The target was a DUF3888 domain-containing protein from Turicibacter.

Target sequence: MKIHRMRQFLVMFSLVLTFNLVPKTAHAMNVNPESCEKLIINLLQPAIEEEMVKYYGEDLGKRVELYNYEMSILDLTAEPYKPTTVTLKITPMIGAHHPIGDYELYFSVDNAGEIKRLSFKPLKIYPETIERFQLTLPEME

Starting nanobody (VHH), numbered sequentially along the chain: QLQLVESGGGLVQAGGSMRLSCAASRNVEYFYMGWHRQAPGKQRELVAKILLDVGVYADSVKGRFTISRDNTKNTVYLQMNSLKVEDTAVYYCAAYDLDTATKYWGQGTQVTVSS

Structure prediction before any mutation:
Amino acid sequence: MKIHRMRQFLVMFSLVLTFNLVPKTAHAMNVNPESCEKLIINLLQPAIEEEMVKYYGEDLGKRVELYNYEMSILDLTAEPYKPTTVTLKITPMIGAHHPIGDYELYFSVDNAGEIKRLSFKPLKIYPETIERFQLTLPEME
Amino acid sequence: QLQLVESGGGLVQAGGSMRLSCAASRNVEYFYMGWHRQAPGKQRELVAKILLDVGVYADSVKGRFTISRDNTKNTVYLQMNSLKVEDTAVYYCAAYDLDTATKYWGQGTQVTVSS
Repeated sequence: MKIHRMRQFLVMFSLVLTFNLVPKTAHAMNVNPESCEKLIINLLQPAIEEEMVKYYGEDLGKRVELYNYEMSILDLTAEPYKPTTVTLKITPMIGAHHPIGDYELYFSVDNAGEIKRLSFKPLKIYPETIERFQLTLPEME
Repeated sequence: QLQLVESGGGLVQAGGSMRLSCAASRNVEYFYMGWHRQAPGKQRELVAKILLDVGVYADSVKGRFTISRDNTKNTVYLQMNSLKVEDTAVYYCAAYDLDTATKYWGQGTQVTVSS
């Protein structure tokens, strides 16, 4: 009888400890991080497309192909009383999956849902795509 | 906000070589940098431009000219080989700030190719 009570207390104590150690991760099971990333990228898609037209010009910029699976969120920051900020890497393409370049875009999103591009940084240019499609990177004239 | 100073121009014989330099007053690592030229009585034309480590050239200079940069010196170069009389022009350095869509020009440097 004493051994059976000790086993019951040990099992209850183990269950309580396990339950207390898991509460933060149980929330993550209800919101898939990959689905959150996809949603954020999809919501930013019009702003990203606008930046591509600004960067490449209207003709080339409208031919650029943006595949969401070729984008990733590098940083997402939410602080009290400040706009949310998001940093993402994109790889615009042309001619069905030929990468033009890798870019880092930094956006802010305010409480009204207004999106502002804070920086636009080239990370890599793919010279083989430039040559193959005879691209002129943005005109400087 | 950004000053560009060209140097290295002068007189050179046809078939010769010359190197132009463009010193920027601050970091231009993420700028489009380029060289344009204007011959007497002609419109200014693009010669070469560079973003990061990738250069793009006008057809008239491909294989003869090389654009490069040294970000530790905030300097962009144009190496000009196999020079022709038709390369005679004032050469201008240009910078394009992607964040502000602002374009900056240098004062120009004369290149004269004699036969």

Every structure and outcome here came from computational prediction, with no assay behind it.

The first candidate combined Y30L in the binder's CDR1 with D99F and K103N in CDR3. The starting design, which served as the reference, could not be placed reliably on the target, so the old residues had no assignable partners. Computationally, this candidate bound less favorably than the reference. Its placement was also uncertain, leaving no structural explanation.

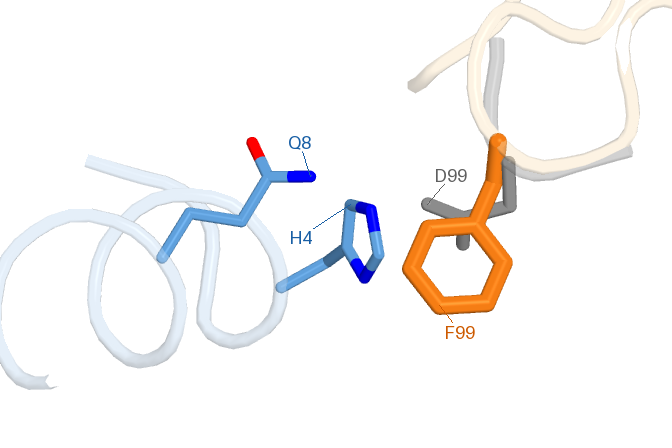
D99F near target H4 and Q8, with the reference laid onto the candidate's pose; the old side chain is gray, the new one orange and target residues blue. Dashes in these pictures mark polar contacts in a single prediction; the text follows the consensus of the predictions, so the two can differ.

Next came V54T in CDR2 with L98I and K103R in CDR3, again at positions without defined contacts. The calculation gave weaker binding to the target. Each substitution roughly preserved size or charge, but no dependable pose emerged to show which was responsible.

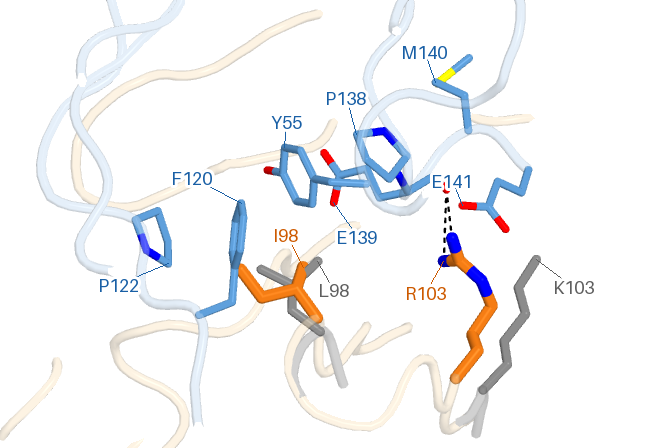
L98I and K103R with target Y55, F120, P122 and P138 to E141.

A95Y put a large aromatic ring in place of a CDR3 alanine with no established partner. The complex was predicted to be looser than with the reference. The binder still had no settled orientation, so the cause remained open.

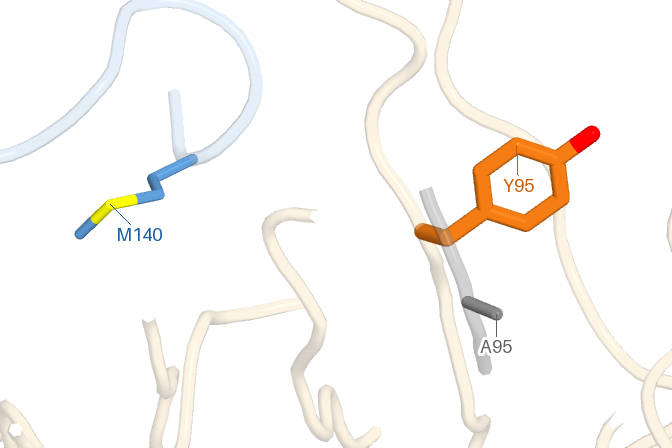
A95Y beside target M140.

V54I lengthened the CDR2 valine, whose contacts were unknown, by one carbon. With this substitution, the modelled complex formed less readily. The isoleucine could not be located with any confidence either.

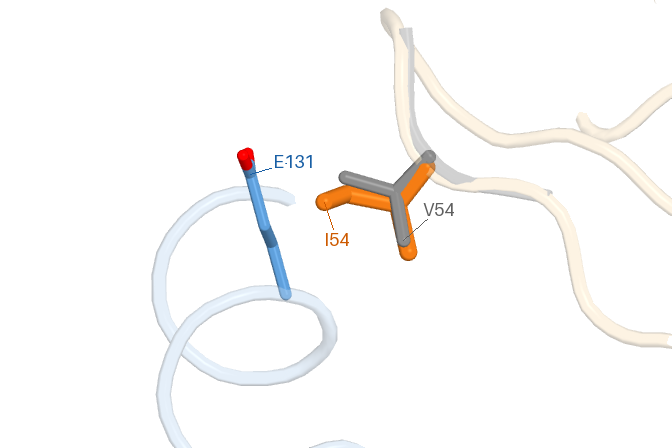
V54I near target E131, with the reference superposed on the candidate's pose.

Another candidate joined Y30S to K49H and L52E in CDR2, none of the old residues having a defined place on the target. The set was predicted to be unfavorable for binding. It gave up an aromatic ring, a positive charge and an aliphatic side chain at once, and the uncertain model could not distinguish their effects.

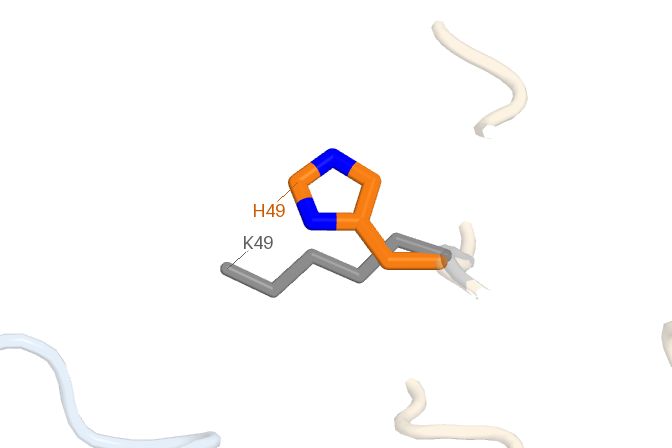
K49H, with the reference laid onto the candidate's pose and no target residue near enough to draw.

Y30D and Y32F in CDR1 were tried with V56A in CDR2, still without known contacts for the original residues. In the computation, this binder compared unfavorably with the reference. No trustworthy pose appeared, and the starting design was retained.

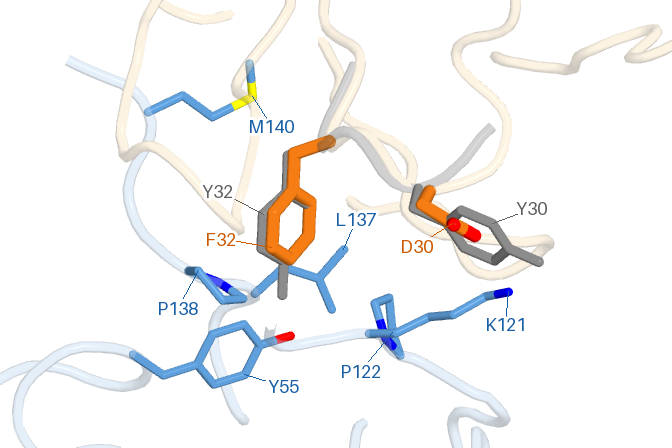
Y32F and Y30D with target Y55, K121, P122, L137, P138 and M140.

Y32W alone exchanged a CDR1 tyrosine with no assignable contacts for a larger indole. Binding was computed to be tighter, and this candidate became the reference. The binder now had a credible pose, with W32 resting against L137 and P138 in a target loop. That nonpolar patch may have suited tryptophan better than tyrosine, although there was no reliable tyrosine pose for comparison.

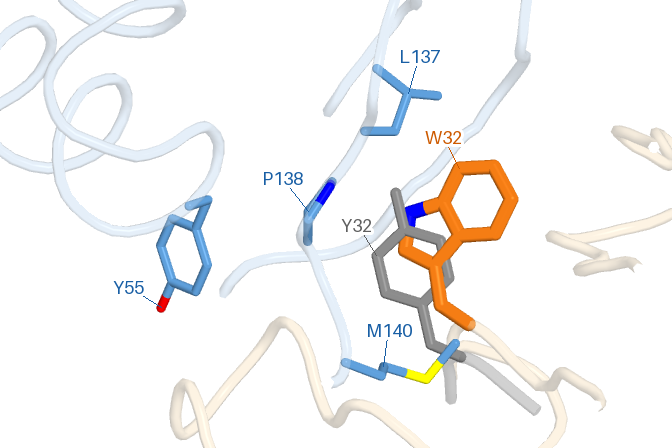
Y32W among target Y55, L137, P138 and M140.

Y30F, K49N and L52N were then made on the W32 background. In the reference, binder Y30 lay against target K121 and P122, binder K49 hydrogen-bonded to the backbone of target L137, and binder L52 covered the target strand at P122, L123 and K124. The predicted complex was far looser than with the reference, and the defined pose was lost. Asparagine has neither lysine's reach nor leucine's hydrophobic surface, making the CDR2 substitutions plausible causes, but neither was tested alone.

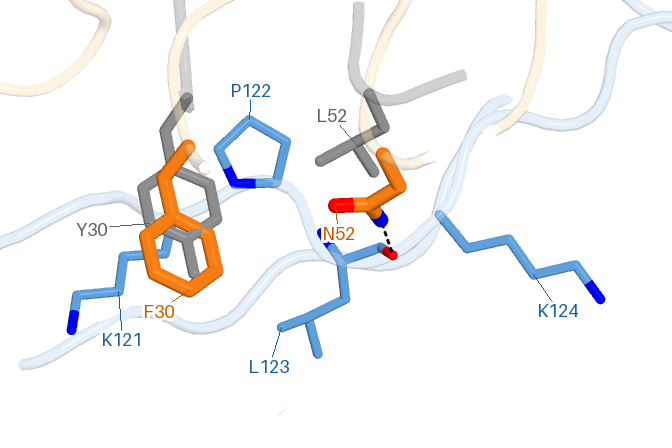
L52N and Y30F along target K121 to K124.

The next candidate carried L98F, D99S and A101R in CDR3. Binder L98 had packed against target Y55 and F120, and A101 against target K54. Binder D99 had formed a salt bridge and a main-chain hydrogen bond with target R117, and had also bonded to the backbone of target F120. In the prediction, the complex formed about as readily as before, and the reference stayed.

F98 kept the leucine's partners and reached target P122, while S99 preserved the hydrogen bonds without the salt bridge. R101 touched target K54 but sat near the positive charges of that lysine and R117. Binder W32 and Y96 also gained contact with target E139. Gains and losses may have cancelled, or each may have mattered little.

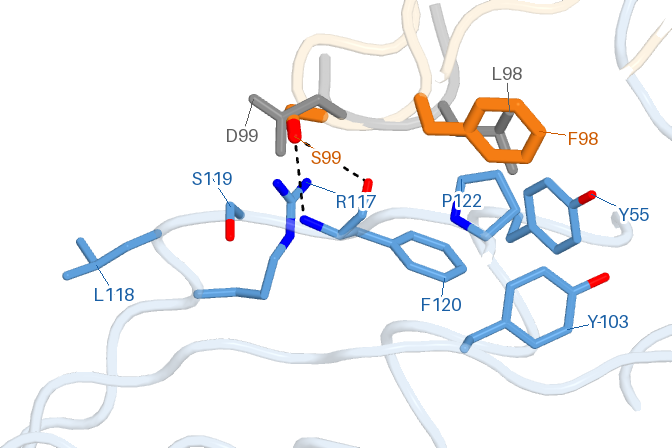
L98F and D99S with target Y55, Y103, R117 to F120 and P122.

L52I shifted the branch point of the CDR2 leucine that lay across target P122, L123 and K124. The substitution was predicted to be strongly unfavorable for binding, and the binder could no longer be positioned reliably. Since size and hydrophobicity hardly changed, shape was the likely issue: a side chain branched next to the backbone may fit this strand poorly.

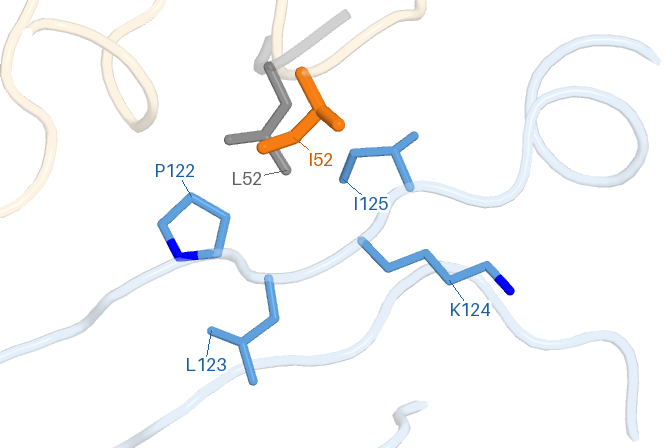
L52I against target P122 to I125.

A101R was then tried by itself, replacing the alanine that touched K54 on a target helix. Computationally, this binder bound more favorably than the reference and took its place. R101 still packed against target K54 and now made a salt bridge to target E51, while binder D99 gained contact with target S119. Reaching the glutamate probably outweighed repulsion from target K54 and R117 nearby. That bridge had been absent when A101R accompanied L98F and D99S, which could explain why the earlier candidate gained nothing.

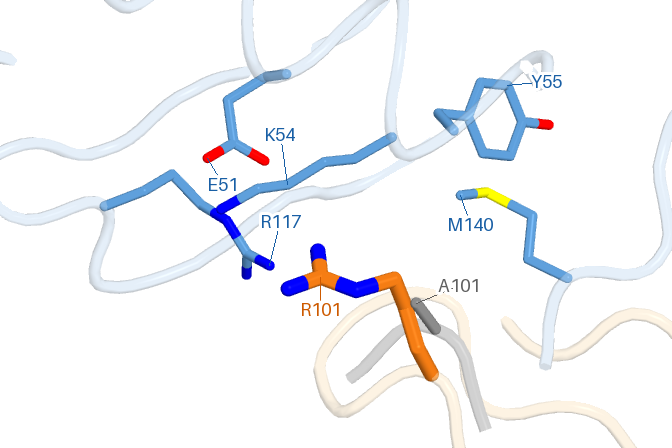
A101R with target E51, K54, Y55, R117 and M140.

With W32 and R101 in place, V54L altered the binder valine that contacted target I125 and P127. Weaker binding was computed. The leucine kept I125 but lost P127. Elsewhere, binder W32 lost a hydrogen bond it had been making to target Y55, while binder K103 gained one to the backbone of target M140 and packed against E141. The compact valine seemed to fit better, although the effects were spread beyond that site.

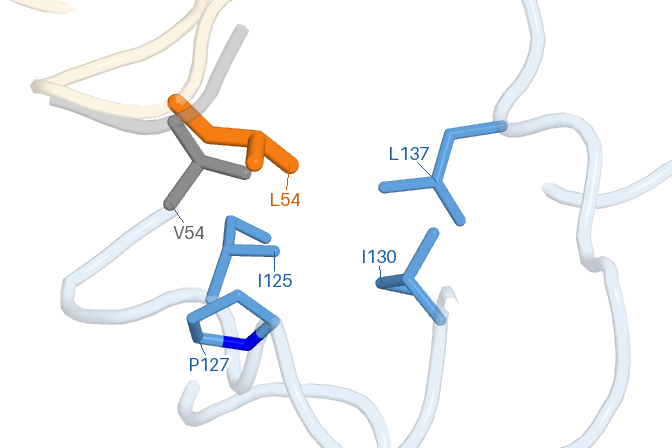
V54L near target I125, P127, I130 and L137.

W32L removed the indole that, in the current reference, hydrogen-bonded to target Y55 and leaned on L137. The modelled complex was likely about as tight as with the reference, which was kept. L32 packed against target L137, P138 and M140, and binder K49 and V56 also came to rest on target L137. Added nonpolar contact apparently made up for the hydrogen bond, suggesting that this position did not require an aromatic ring.

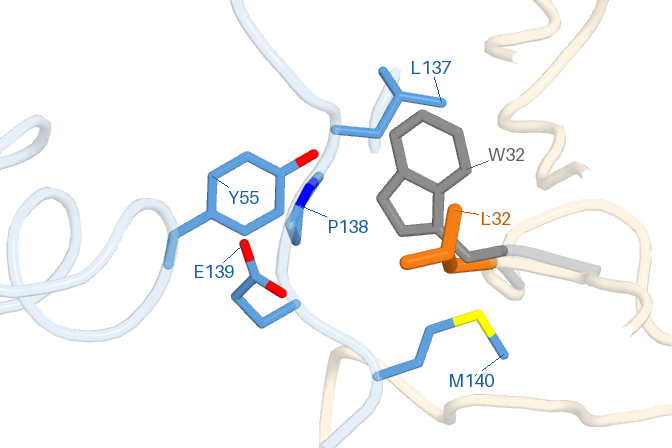
W32L with target Y55 and L137 to M140.

D99L replaced the CDR3 aspartate that paired with target R117, touched S119 and made hydrogen bonds to R117 and the F120 backbone. The complex was predicted to form far less readily, and no reliable pose remained. Loss of charge alone seemed an insufficient reason, since serine had been tolerated here in combination. More probably, a bulky nonpolar side chain disrupted the close hydrogen bonding along the target strand.

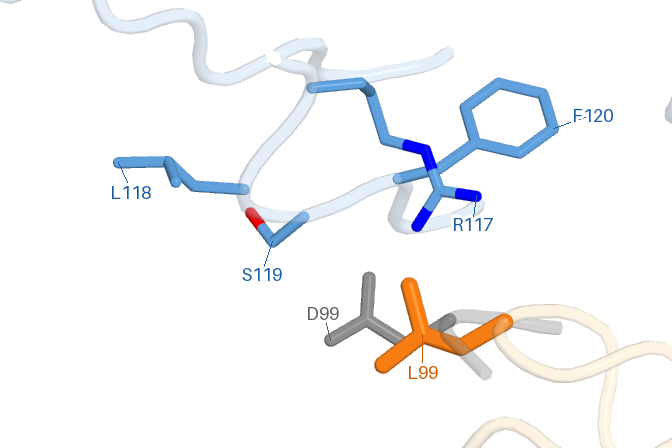
D99L beside target R117 to F120.

Y30W, W32V and D99T were introduced together. Binder Y30 had rested on target K121 and P122, W32 had engaged target Y55 and L137, and D99 had held target R117, S119 and F120. The combination was predicted to be highly favorable for binding and became the reference.

W30 kept the tyrosine's partners, presumably offering them a broader face, whereas V32 only grazed target P138 and E139. T99 gave up the salt bridge but retained the hydrogen bonds and the contact with target S119, consistent with a need for a small polar residue. In CDR2, K49 gained a hydrogen bond to target T136, and both K49 and L51 packed against target L137. A smaller residue at position 32 may have let that target loop settle against CDR2, but no single substitution could be credited with the gain.

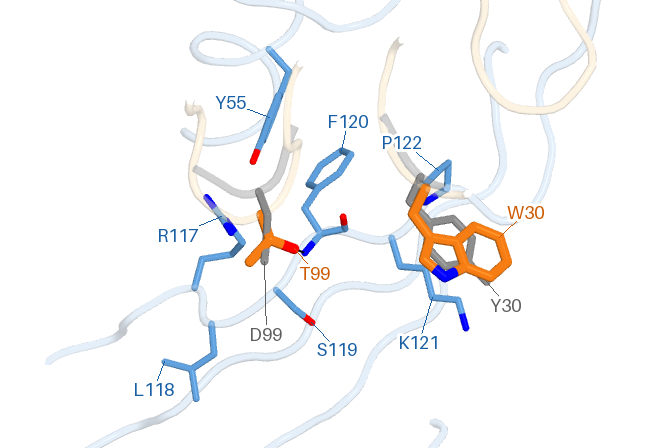
D99T and Y30W with target Y55 and R117 to P122.

K49L changed the CDR2 lysine that now hydrogen-bonded to target T136, lay against L137 and formed salt bridges with E139 and E141. Computationally, this candidate bound far less favorably than the reference and was not kept. Its placement became uncertain. Leucine could mimic the lysine's hydrocarbon stem but not its charged tip, which probably anchored this acidic loop.

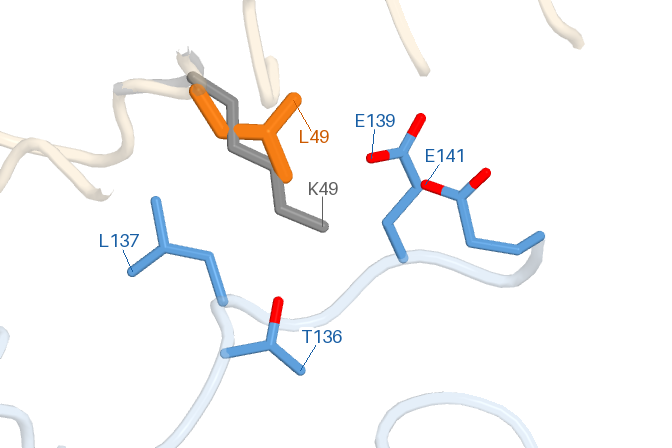
K49L, with the candidate laid onto the reference's pose, near target T136, L137, E139 and E141.

The best design overall carried Y30W, Y32V, D99T and A101R relative to the start. It had a confidently modelled interface and far better predicted binding.

Its sequence: QLQLVESGGGLVQAGGSMRLSCAASRNVEWFVMGWHRQAPGKQRELVAKILLDVGVYADSVKGRFTISRDNTKNTVYLQMNSLKVEDTAVYYCAAYDLTTRTKYWGQGTQVTVSS

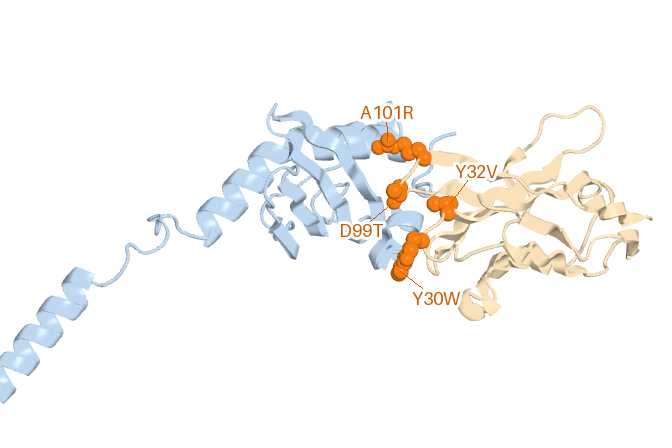
The whole final complex, with the target pale blue, the binder pale orange and side chains that differ from the start as orange spheres.

Taken together, the predictions favored a binder that laid hydrophobic side chains along the target from F120 to P127. These were an aromatic at binder position 30, tryptophan in the best design, on K121 and P122; leucine at 52 across P122 to K124; and valine at 54 on I125 and P127. Binder L51 and L98 linked this surface to the target loop around P138, with V56 on target L137, and Y96 and L98 on target Y55. Position 32 accommodated tryptophan, leucine or, in combination, valine.

Around that core, the models favored a small polar residue such as threonine at binder position 99, beside target R117 to F120, and positive charges facing the target's glutamates: arginine at 101 for E51, and lysines at 49 and 103 for E139 and E141, although 103 was never varied alone. They argued most strongly against putting leucine in place of the polar residues at 49 or 99, and against isoleucine at 52. Leucine at 54 was also disfavored, so even the hydrophobic positions appeared to need a particular shape.